Scientist: Here is the starting design, an antibody Fv: VH: QVQLVQSGAEVKKPGASVKVSCKASGYTSEDDPMHWVRQAPGQGLEWIGYINPYNGYAYYNQKFKNRVTMTRDTSTSTAYMELSRLRSEDTAVYYCARSKYYPFQPGRVEYIWGQGTTLTVSS VL: DIQMTQSPSSLSASVGDRVTITCKASQSLLKGGVIFLNWYQQKPGKAPKLLIYAASNLASGVPSRFSGSGSGTDFTLTISPVQAEDFATYYCQQTLQRPFTFGAGTKLELK

Its target is a cupin domain-containing protein from Actinomycetes: MTQHVPLADTRAVATPAATMRTYAAPSTAPGLPLAVWRTELPAGSAGPLHRIDVDHVVVVVQGTLVAEVDGVRSELPAGDGIVLPAGRPRRLAAGPGADVVTLTSALPGSQAQVGDGDPVAVPWAS

Here is the predicted structure of the unmutated complex.
């Protein structure tokens, strides 16, 4: 079924580092085998070091994304994408010069783990 | 348990600079910004800025007009705040504070505060 | 900058009383389903202590006699019943927009 999801109507979840806006997830599109969300990172902000139990594909829409995967650092300008493999430690950050906007897709219902903590559902992908 | 231990009290003359340290013990995390907050005698709390320990990015309250610099040393788990061109109005207790961050539980946060560093600026 | 107006500046209460402290932001603090408003308690000579995060959630180890509520721009901290250890100064802080400003504080004194 076709569903128009205006940006202004997206379900938003904020953390200290970022705002995530969901276009599709189990809660909004039951049975769809895909979750898709937008992430907004203020200039200079950095998310946590974490693992996810599914692959993420991230496309940079605005700014320069700094991605660290297994300690390997990449800088991605707008237009670039990166595949973040399941289970590998990663951190996403914005460079100091501008806010970063990304789009991320993944299998739905994913869980995240920070350090040795218990896995928890990813709120913007649930 | 994480504790933040700050450097000792300072007495300075107007025009000087001060550098306050804030060392994390118990564990080290690059995930959570270190904030600096001051409180003048008998006054309320004033946010100075923060530094992100992961990348060293700092954001300063414009009130301080480039008089403040925040740095960190990840190898020693220590954050620093330097305030230059001191004035008598800078007499205050300076606190470091770190949010204990729960990135996948939206809105959840805890703060851990240092014990405070007293700065007296007088001629 | 977001201004935080806190009232009253001081109040007196007896043990067992119900007290309410208010905080008003110059713009809404709601973003992404989260209200970016914290409450702190500070005793003389001590660092502040987080009581309430996201307007209404008790921080770890905070007694249930503390409660927070609010919508958009208007927030309250309620202490009921007041205990002897609650005589302190209370601050609100917004964390939506840098600089992360505090209210001026409310001193709760023993009557």
């Amino acid at each position: 079924m076709t569903q128009h999801v205006p940006l202004a109507d997206t379900r938003a979840v904020a953390t200290p580092a970022a705002t995530m806006r969901t276009y599709a997830a189990p809660s909004t599109a039951p049975g769809l085998p895909l979750a898709v969300w937008r992430t907004e990172l203020p200039a200079g902000s950095a998310g946590p070091l974490h693992r996810i139990d599914v692959d993420h594909v991230v496309v940079v829409v605005q700014g320069t994304l700094v991605a660290e995967v297994d300690g390997v650092r990449s800088e991605l300008p707008a237009g670039d994408g990166i595949v973040l493999p399941a289970g590998r430690p990663r951190r996403l950050a914005a460079g100091p010069g501008a806010d970063v906007v990304t789009l991320t897709s993944a299998l739905p219902g994913s869980q995240a783990q920070v350090g040795d903590g218990d896995p928890v559902a990813v709120p913007w992908a649930s | 348990q994480v504790q933040l231990v700050q450097s000792g009290a300072e007495v300075k003359k107007p025009g000087a600079s001060v550098k306050v340290s804030c060392k994390a013990s118990g564990y080290t995390s690059e995930d959570d910004p270190m904030h600096w907050v001051r409180q003048a005698p008998g006054q309320g709390l004033e946010w100075i800025g923060y530094i992100n320990p992961y990348n060293g990015y700092a954001y300063y309250n414009q009130k301080f007009k480039n008089r403040v610099t925040m740095t960190r040393d990840t190898s020693t788990s220590t954050a620093y705040m330097e305030l230059s061109r001191l004035r008598s109005e800078d007499t205050a207790v300076y606190y470091c504070a770190r949010s204990k961050y729960y990135p996948f539980q939206p809105g959840r946060v805890e703060y851990i505060w240092g014990q405070g560093t007293t700065l007296t600026v007088s001629s | 900058d977001i201004q935080m107006t806190q009232s009253p500046s001081s109040l007196s209460a007896s043990v067992g009383d119900r007290v309410t402290i208010t905080c008003k932001a110059s713009q809404s603090l709601l973003k992404g389903g989260v209200i970016f408003l914290n409450w702190y308690q500070q005793k003389p000579g001590k660092a502040p202590k987080l009581l309430i995060y996201a307007a209404s959630n008790l921080a770890s180890g905070v007694p249930s006699r503390f409660s927070g509520s609010g919508s958009g721009t208007d927030f309250t901290l309620t202490i009921s019943p007041v205990q002897a250890e609650d005589f302190a100064t209370y601050y609100c802080q917004q964390t939506l927009q840098r600089p992360f400003t505090f209210g001026a504080g409310t001193k709760l004194e023993l009557k």

How does the antibody sit on it?

Colleague: All the structures and outcomes we discuss are model predictions, not laboratory measurements. Residues are numbered sequentially along each chain, without an antibody numbering scheme.

In CDR-H3, heavy-chain Phe104 nestles among the target's His50, Ala112, Val114, Val120, Val122, Pro123 and Trp124. In CDR-H1, heavy-chain Glu30 and Asp31 form salt bridges with target Arg91, while CDR-H2 lies along the target loop from Ala43 to Ala46. From CDR-L1, light-chain Lys31 and Phe36 rest against target Thr19 and Ala14, respectively. Each step is compared with the best design so far, which we call the reference.

Scientist: What happens with light-chain Phe36Tyr, in CDR-L1?

Colleague: It is predicted to bind more tightly and becomes the reference. The ring still rests on target Ala14, and the new hydroxyl forms a hydrogen bond to that residue's backbone. Nearby, light-chain Gly32 gains a backbone-to-backbone hydrogen bond with target Ala12, while light-chain Lys31 leaves target Thr19 and sits near the similarly charged Arg21. The new bonds to this target strand probably outweigh any repulsion.

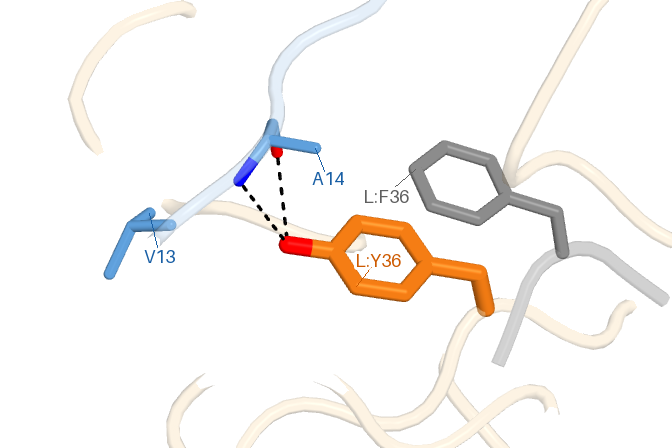
Light-chain Phe36Tyr beside target Val13 and Ala14, with the old side chain in gray, the new one in orange and target residues in blue. The close-ups each come from a single predicted structure, whose polar contacts are dashed; a bond that most other predictions lack is treated as absent in the text.

Scientist: And heavy-chain Tyr101Asp, in CDR-H3?

Colleague: The prediction is essentially unchanged, so the reference keeps tyrosine. Either side chain lies against target Pro16, which suggests that this contact does not require an aromatic ring.

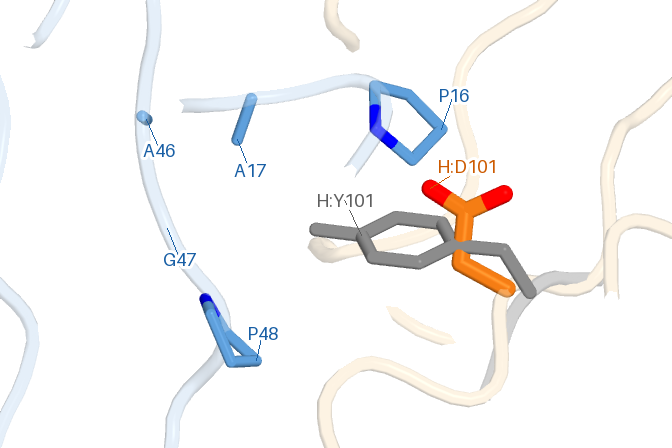
Heavy-chain Tyr101Asp with target Pro16, Ala17, Ala46, Gly47 and Pro48.

Scientist: What about heavy-chain Gly107Ile, in the same loop?

Colleague: That is a large predicted loss, and glycine stays. The glycine only grazes target Ala14, and the isoleucine variant cannot be placed reliably on the target, so there are no new contacts to interpret. Perhaps the loop needs a backbone shape that glycine adopts easily and a branched residue resists.

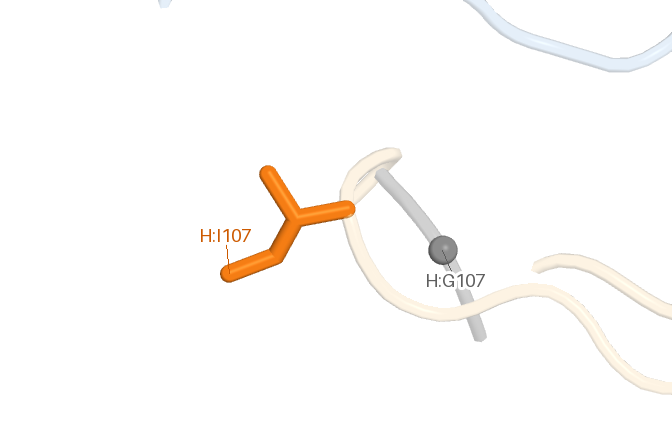
Heavy-chain Gly107Ile, with no target residue near enough to be drawn.

Scientist: How does heavy-chain Phe104Trp fare, also in CDR-H3?

Colleague: It is strongly disfavored by the calculation and is dropped. Tryptophan meets the same largely hydrophobic target residues as phenylalanine, but neighboring heavy-chain Pro103 loses contact with target Val114. That alone hardly explains so large a loss. My inference is that the bigger ring fits the pocket awkwardly and displaces the loop.

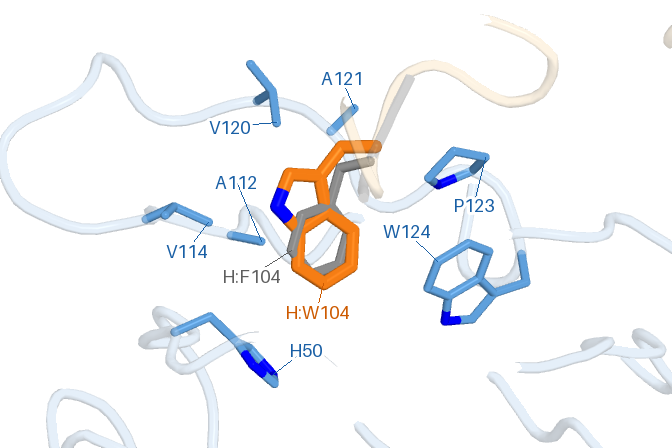
Heavy-chain Phe104Trp among target His50, Ala112, Val114, Val120, Pro123 and Trp124.

Scientist: What does heavy-chain Asn52Ile do in CDR-H2?

Colleague: It is predicted to strengthen binding and is carried forward. Asparagine only brushes target Ala46, and isoleucine makes similarly faint contact with target Ser45 and Ala46. The clearer changes are nearby: heavy-chain Tyr50 gains a hydrogen bond to the backbone of target Pro16, and heavy-chain Tyr57 settles against target Ser45. The benefit may be indirect, with the nonpolar side chain helping to position its neighbors.

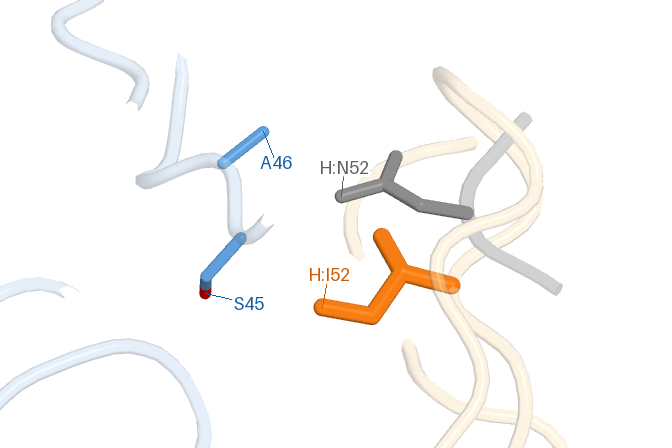
Heavy-chain Asn52Ile next to target Ser45 and Ala46.

Scientist: And heavy-chain Tyr57Ser, further along that loop?

Colleague: This step comes out behind in the prediction, leaving the reference as it is. Tyrosine covers target Ala43, Gly44 and Ser45. Serine adds a hydrogen bond to the backbone of target Gly44 but lies against that residue alone. A loop of such small residues offers a surface for a flat ring, and the new bond apparently cannot replace that coverage.

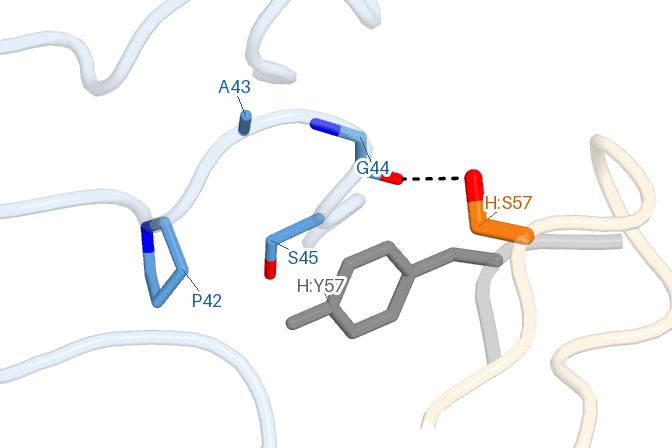
Heavy-chain Tyr57Ser alongside target Pro42, Ala43, Gly44 and Ser45.

Scientist: Back in CDR-H3, what comes of heavy-chain Phe104Tyr?

Colleague: It is predicted to bind much more weakly, so phenylalanine remains. Tyrosine keeps most of the pocket contacts but loses target His50 and target Ile52, both of which phenylalanine touches in the current reference. Heavy-chain Pro103 also parts from target Val114. The hydroxyl probably adds length and polarity where neither is easily accommodated, since burying it without a partner is costly.

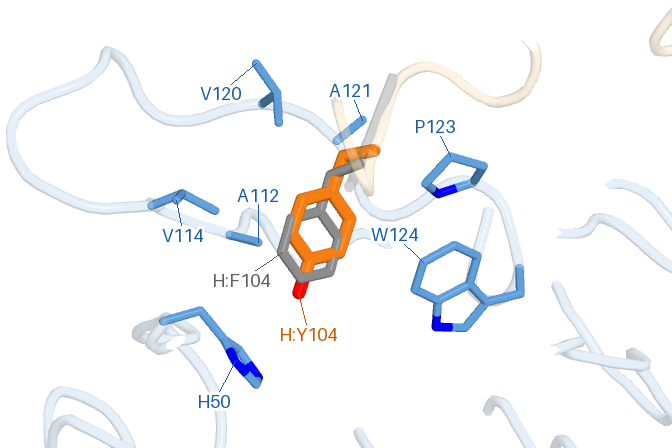
Heavy-chain Phe104Tyr among target His50, Ala112, Val114, Val120, Pro123 and Trp124.

Scientist: What is the outcome for light-chain Gly32Glu, in CDR-L1?

Colleague: It comes out far behind in the prediction and is not kept. Glycine bonds to target Ala12 backbone to backbone. Glutamate touches target Arg11 and Ala12, with a salt bridge to the former and a hydrogen bond to the latter's backbone, and light-chain Lys31 is no longer close to target Arg21. However, light-chain Tyr36 loses both its packing and its hydrogen bond at target Ala14. Making room for a side chain may unseat the loop, at a cost the salt bridge cannot repay.

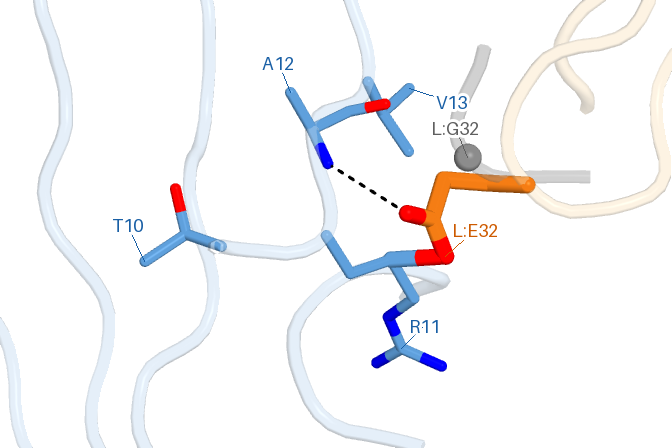
Light-chain Gly32Glu with target Thr10, Arg11, Ala12 and Val13.

Scientist: How about heavy-chain Tyr54Val, in CDR-H2?

Colleague: The mutation is predicted to weaken binding, and the reference stands. Tyrosine lies against target Ala46 and Arg91 and hydrogen-bonds to target Glu68. Valine retains only the arginine contact. Its shorter reach and lack of a hydroxyl likely account for the loss.

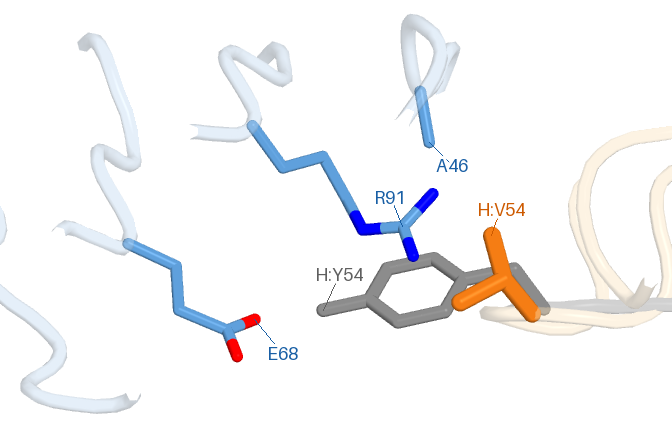
Heavy-chain Tyr54Val near target Ala46, Glu68 and Arg91.

Scientist: What happens with heavy-chain Pro33Tyr, in CDR-H1?

Colleague: It is favored by the calculation and joins the reference. Proline scarcely reaches target Pro16, whereas tyrosine presses against it and hydrogen-bonds to the backbone of target Ala46. Aromatic rings pair well with proline, and bridging these two target loops plausibly explains the gain.

The surroundings adjust too. Heavy-chain Ile52 now rests on target Ser45, and heavy-chain Tyr57 trades that serine for target Pro96. Heavy-chain Tyr50 gives up its bond to target Pro16, and heavy-chain Phe104 loses touch with target Ile52.

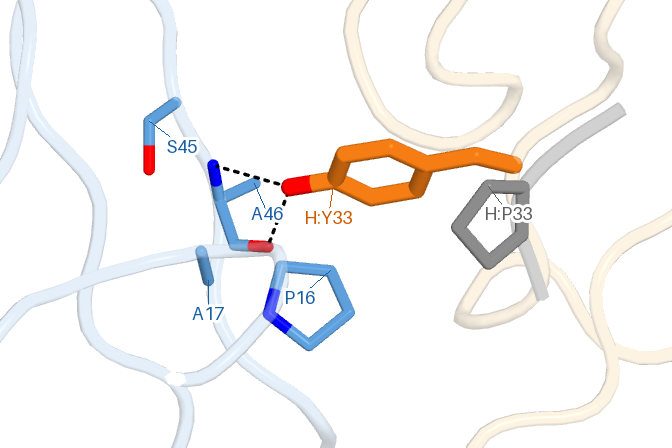
Heavy-chain Pro33Tyr with target Pro16, Ala17, Ser45 and Ala46.

Scientist: And light-chain Lys31Ile, in CDR-L1?

Colleague: That step is a predicted loss, so lysine is retained. Both residues touch target Ala12. Isoleucine removes the positive charge near target Arg21, and heavy-chain Val109 gains contact with target Pro16, but the backbone hydrogen bond between light-chain Gly32 and target Ala12 disappears. That bond, or the loop shape supporting it, seems to matter more than relieving the repulsion.

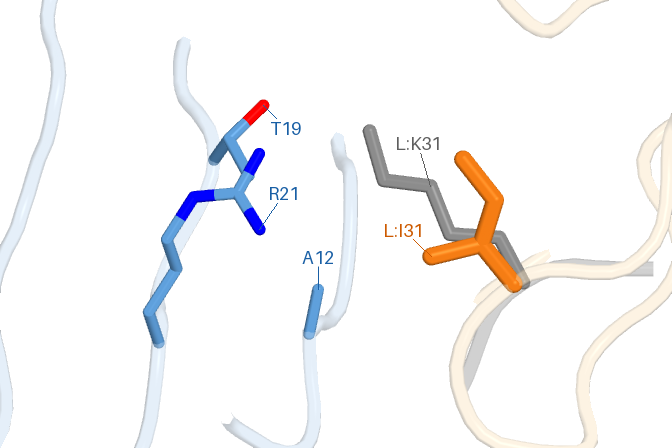
Light-chain Lys31Ile near target Ala12, Thr19 and Arg21.

Scientist: What does heavy-chain Phe104Val do in CDR-H3?

Colleague: It is predicted to weaken binding greatly and is discarded. Of the whole pocket that phenylalanine contacts, valine reaches only target Val120. Heavy-chain Pro106 also loses target Pro123, although heavy-chain Tyr101 picks up target Pro48. Being hydrophobic appears insufficient. Taken with the tryptophan and tyrosine variants, this suggests a pocket closely matched to phenylalanine in size and shape.

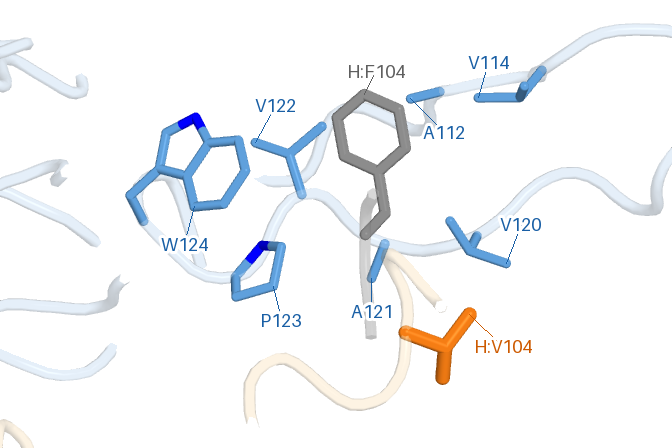
Heavy-chain Phe104Val among target Ala112, Val114 and Val120 through Trp124.

Scientist: How does light-chain Gly32Phe fare in CDR-L1?

Colleague: The calculation strongly disfavors it, and glycine stays. The ring leans on target Arg11, but the backbone bond to target Ala12 is gone. Since a charged and an aromatic replacement both fall far behind, this position probably depends on glycine's small size or backbone freedom.

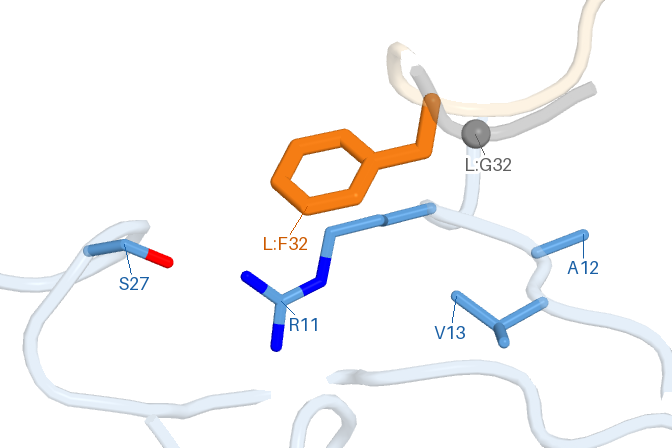
Light-chain Gly32Phe with target Arg11, Ala12, Val13 and Ser27.

Scientist: What about heavy-chain Glu30Asp, in CDR-H1?

Colleague: It comes out about level in the prediction, so the reference keeps glutamate. Despite its salt bridge in the starting design, glutamate by now only skims target Arg91, and aspartate does the same. Shortening such a marginal side chain seems to matter little.

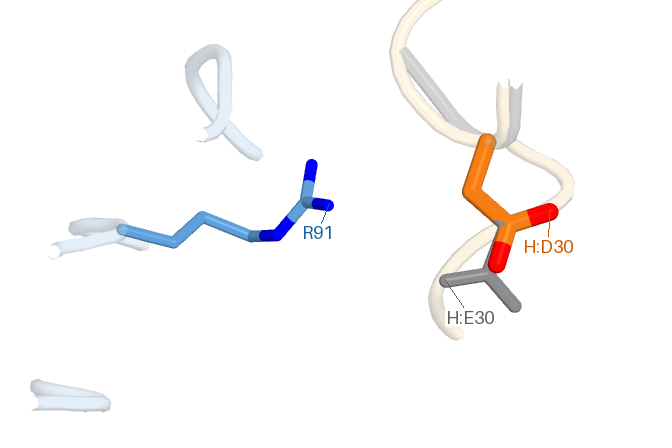
Heavy-chain Glu30Asp beside target Arg91.

Scientist: And heavy-chain Tyr57Phe, in CDR-H2?

Colleague: Predicted binding is about the same, and tyrosine remains. Both rings cover target Ala43, Gly44 and Pro96, though phenylalanine lacks tyrosine's hydrogen bond to the backbone of target Ala43. Together with the loss for serine, this suggests that the ring does most of the work.

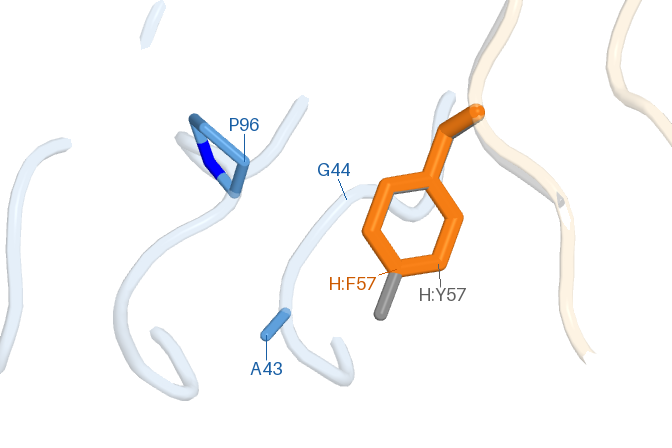
Heavy-chain Tyr57Phe alongside target Ala43, Gly44 and Pro96.

Scientist: Which design is best overall?

Colleague: The one carrying heavy-chain Pro33Tyr/Asn52Ile and light-chain Phe36Tyr. It is predicted to bind much more tightly than the starting design, and its interface is modeled with confidence.

Its sequence is: VH: QVQLVQSGAEVKKPGASVKVSCKASGYTSEDDYMHWVRQAPGQGLEWIGYIIPYNGYAYYNQKFKNRVTMTRDTSTSTAYMELSRLRSEDTAVYYCARSKYYPFQPGRVEYIWGQGTTLTVSS VL: DIQMTQSPSSLSASVGDRVTITCKASQSLLKGGVIYLNWYQQKPGKAPKLLIYAASNLASGVPSRFSGSGSGTDFTLTISPVQAEDFATYYCQQTLQRPFTFGAGTKLELK

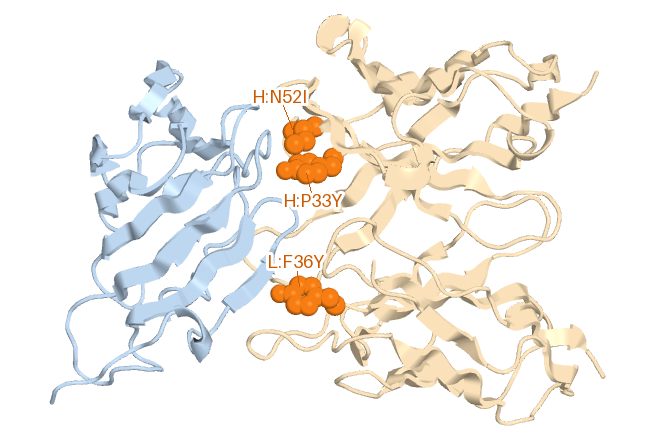
The whole final complex, with the target in pale blue, the antibody in pale orange and side chains that differ from the start as orange spheres.

Scientist: So what does this target want from a binder?

Colleague: The predictions favor phenylalanine at heavy-chain position 104, filling the hydrophobic pocket around target Val114 and Trp124, with heavy-chain Pro103 and Pro106 making contacts alongside. They favor tyrosine where the ring can pack and the hydroxyl finds a partner: heavy-chain Tyr33 with the backbone of target Ala46, heavy-chain Tyr54 with target Glu68, and light-chain Tyr36 with the backbone of target Ala14. In the heavy chain, either tyrosine or phenylalanine serves at position 57, and isoleucine is preferred to asparagine at 52. Heavy-chain Asp31 retains its salt bridge to target Arg91, though no step tests its importance, while heavy-chain positions 30 and 101 tolerate aspartate.

The predictions disfavor enlarging, shrinking or adding a hydroxyl to heavy-chain Phe104, and swapping the rings at heavy-chain positions 54 and 57 for small side chains. They also argue for keeping heavy-chain Gly107 and light-chain Lys31 and Gly32. In that light-chain loop, preserving the hydrogen bonds to the target's backbone appears to be worth more than improving the match of charges.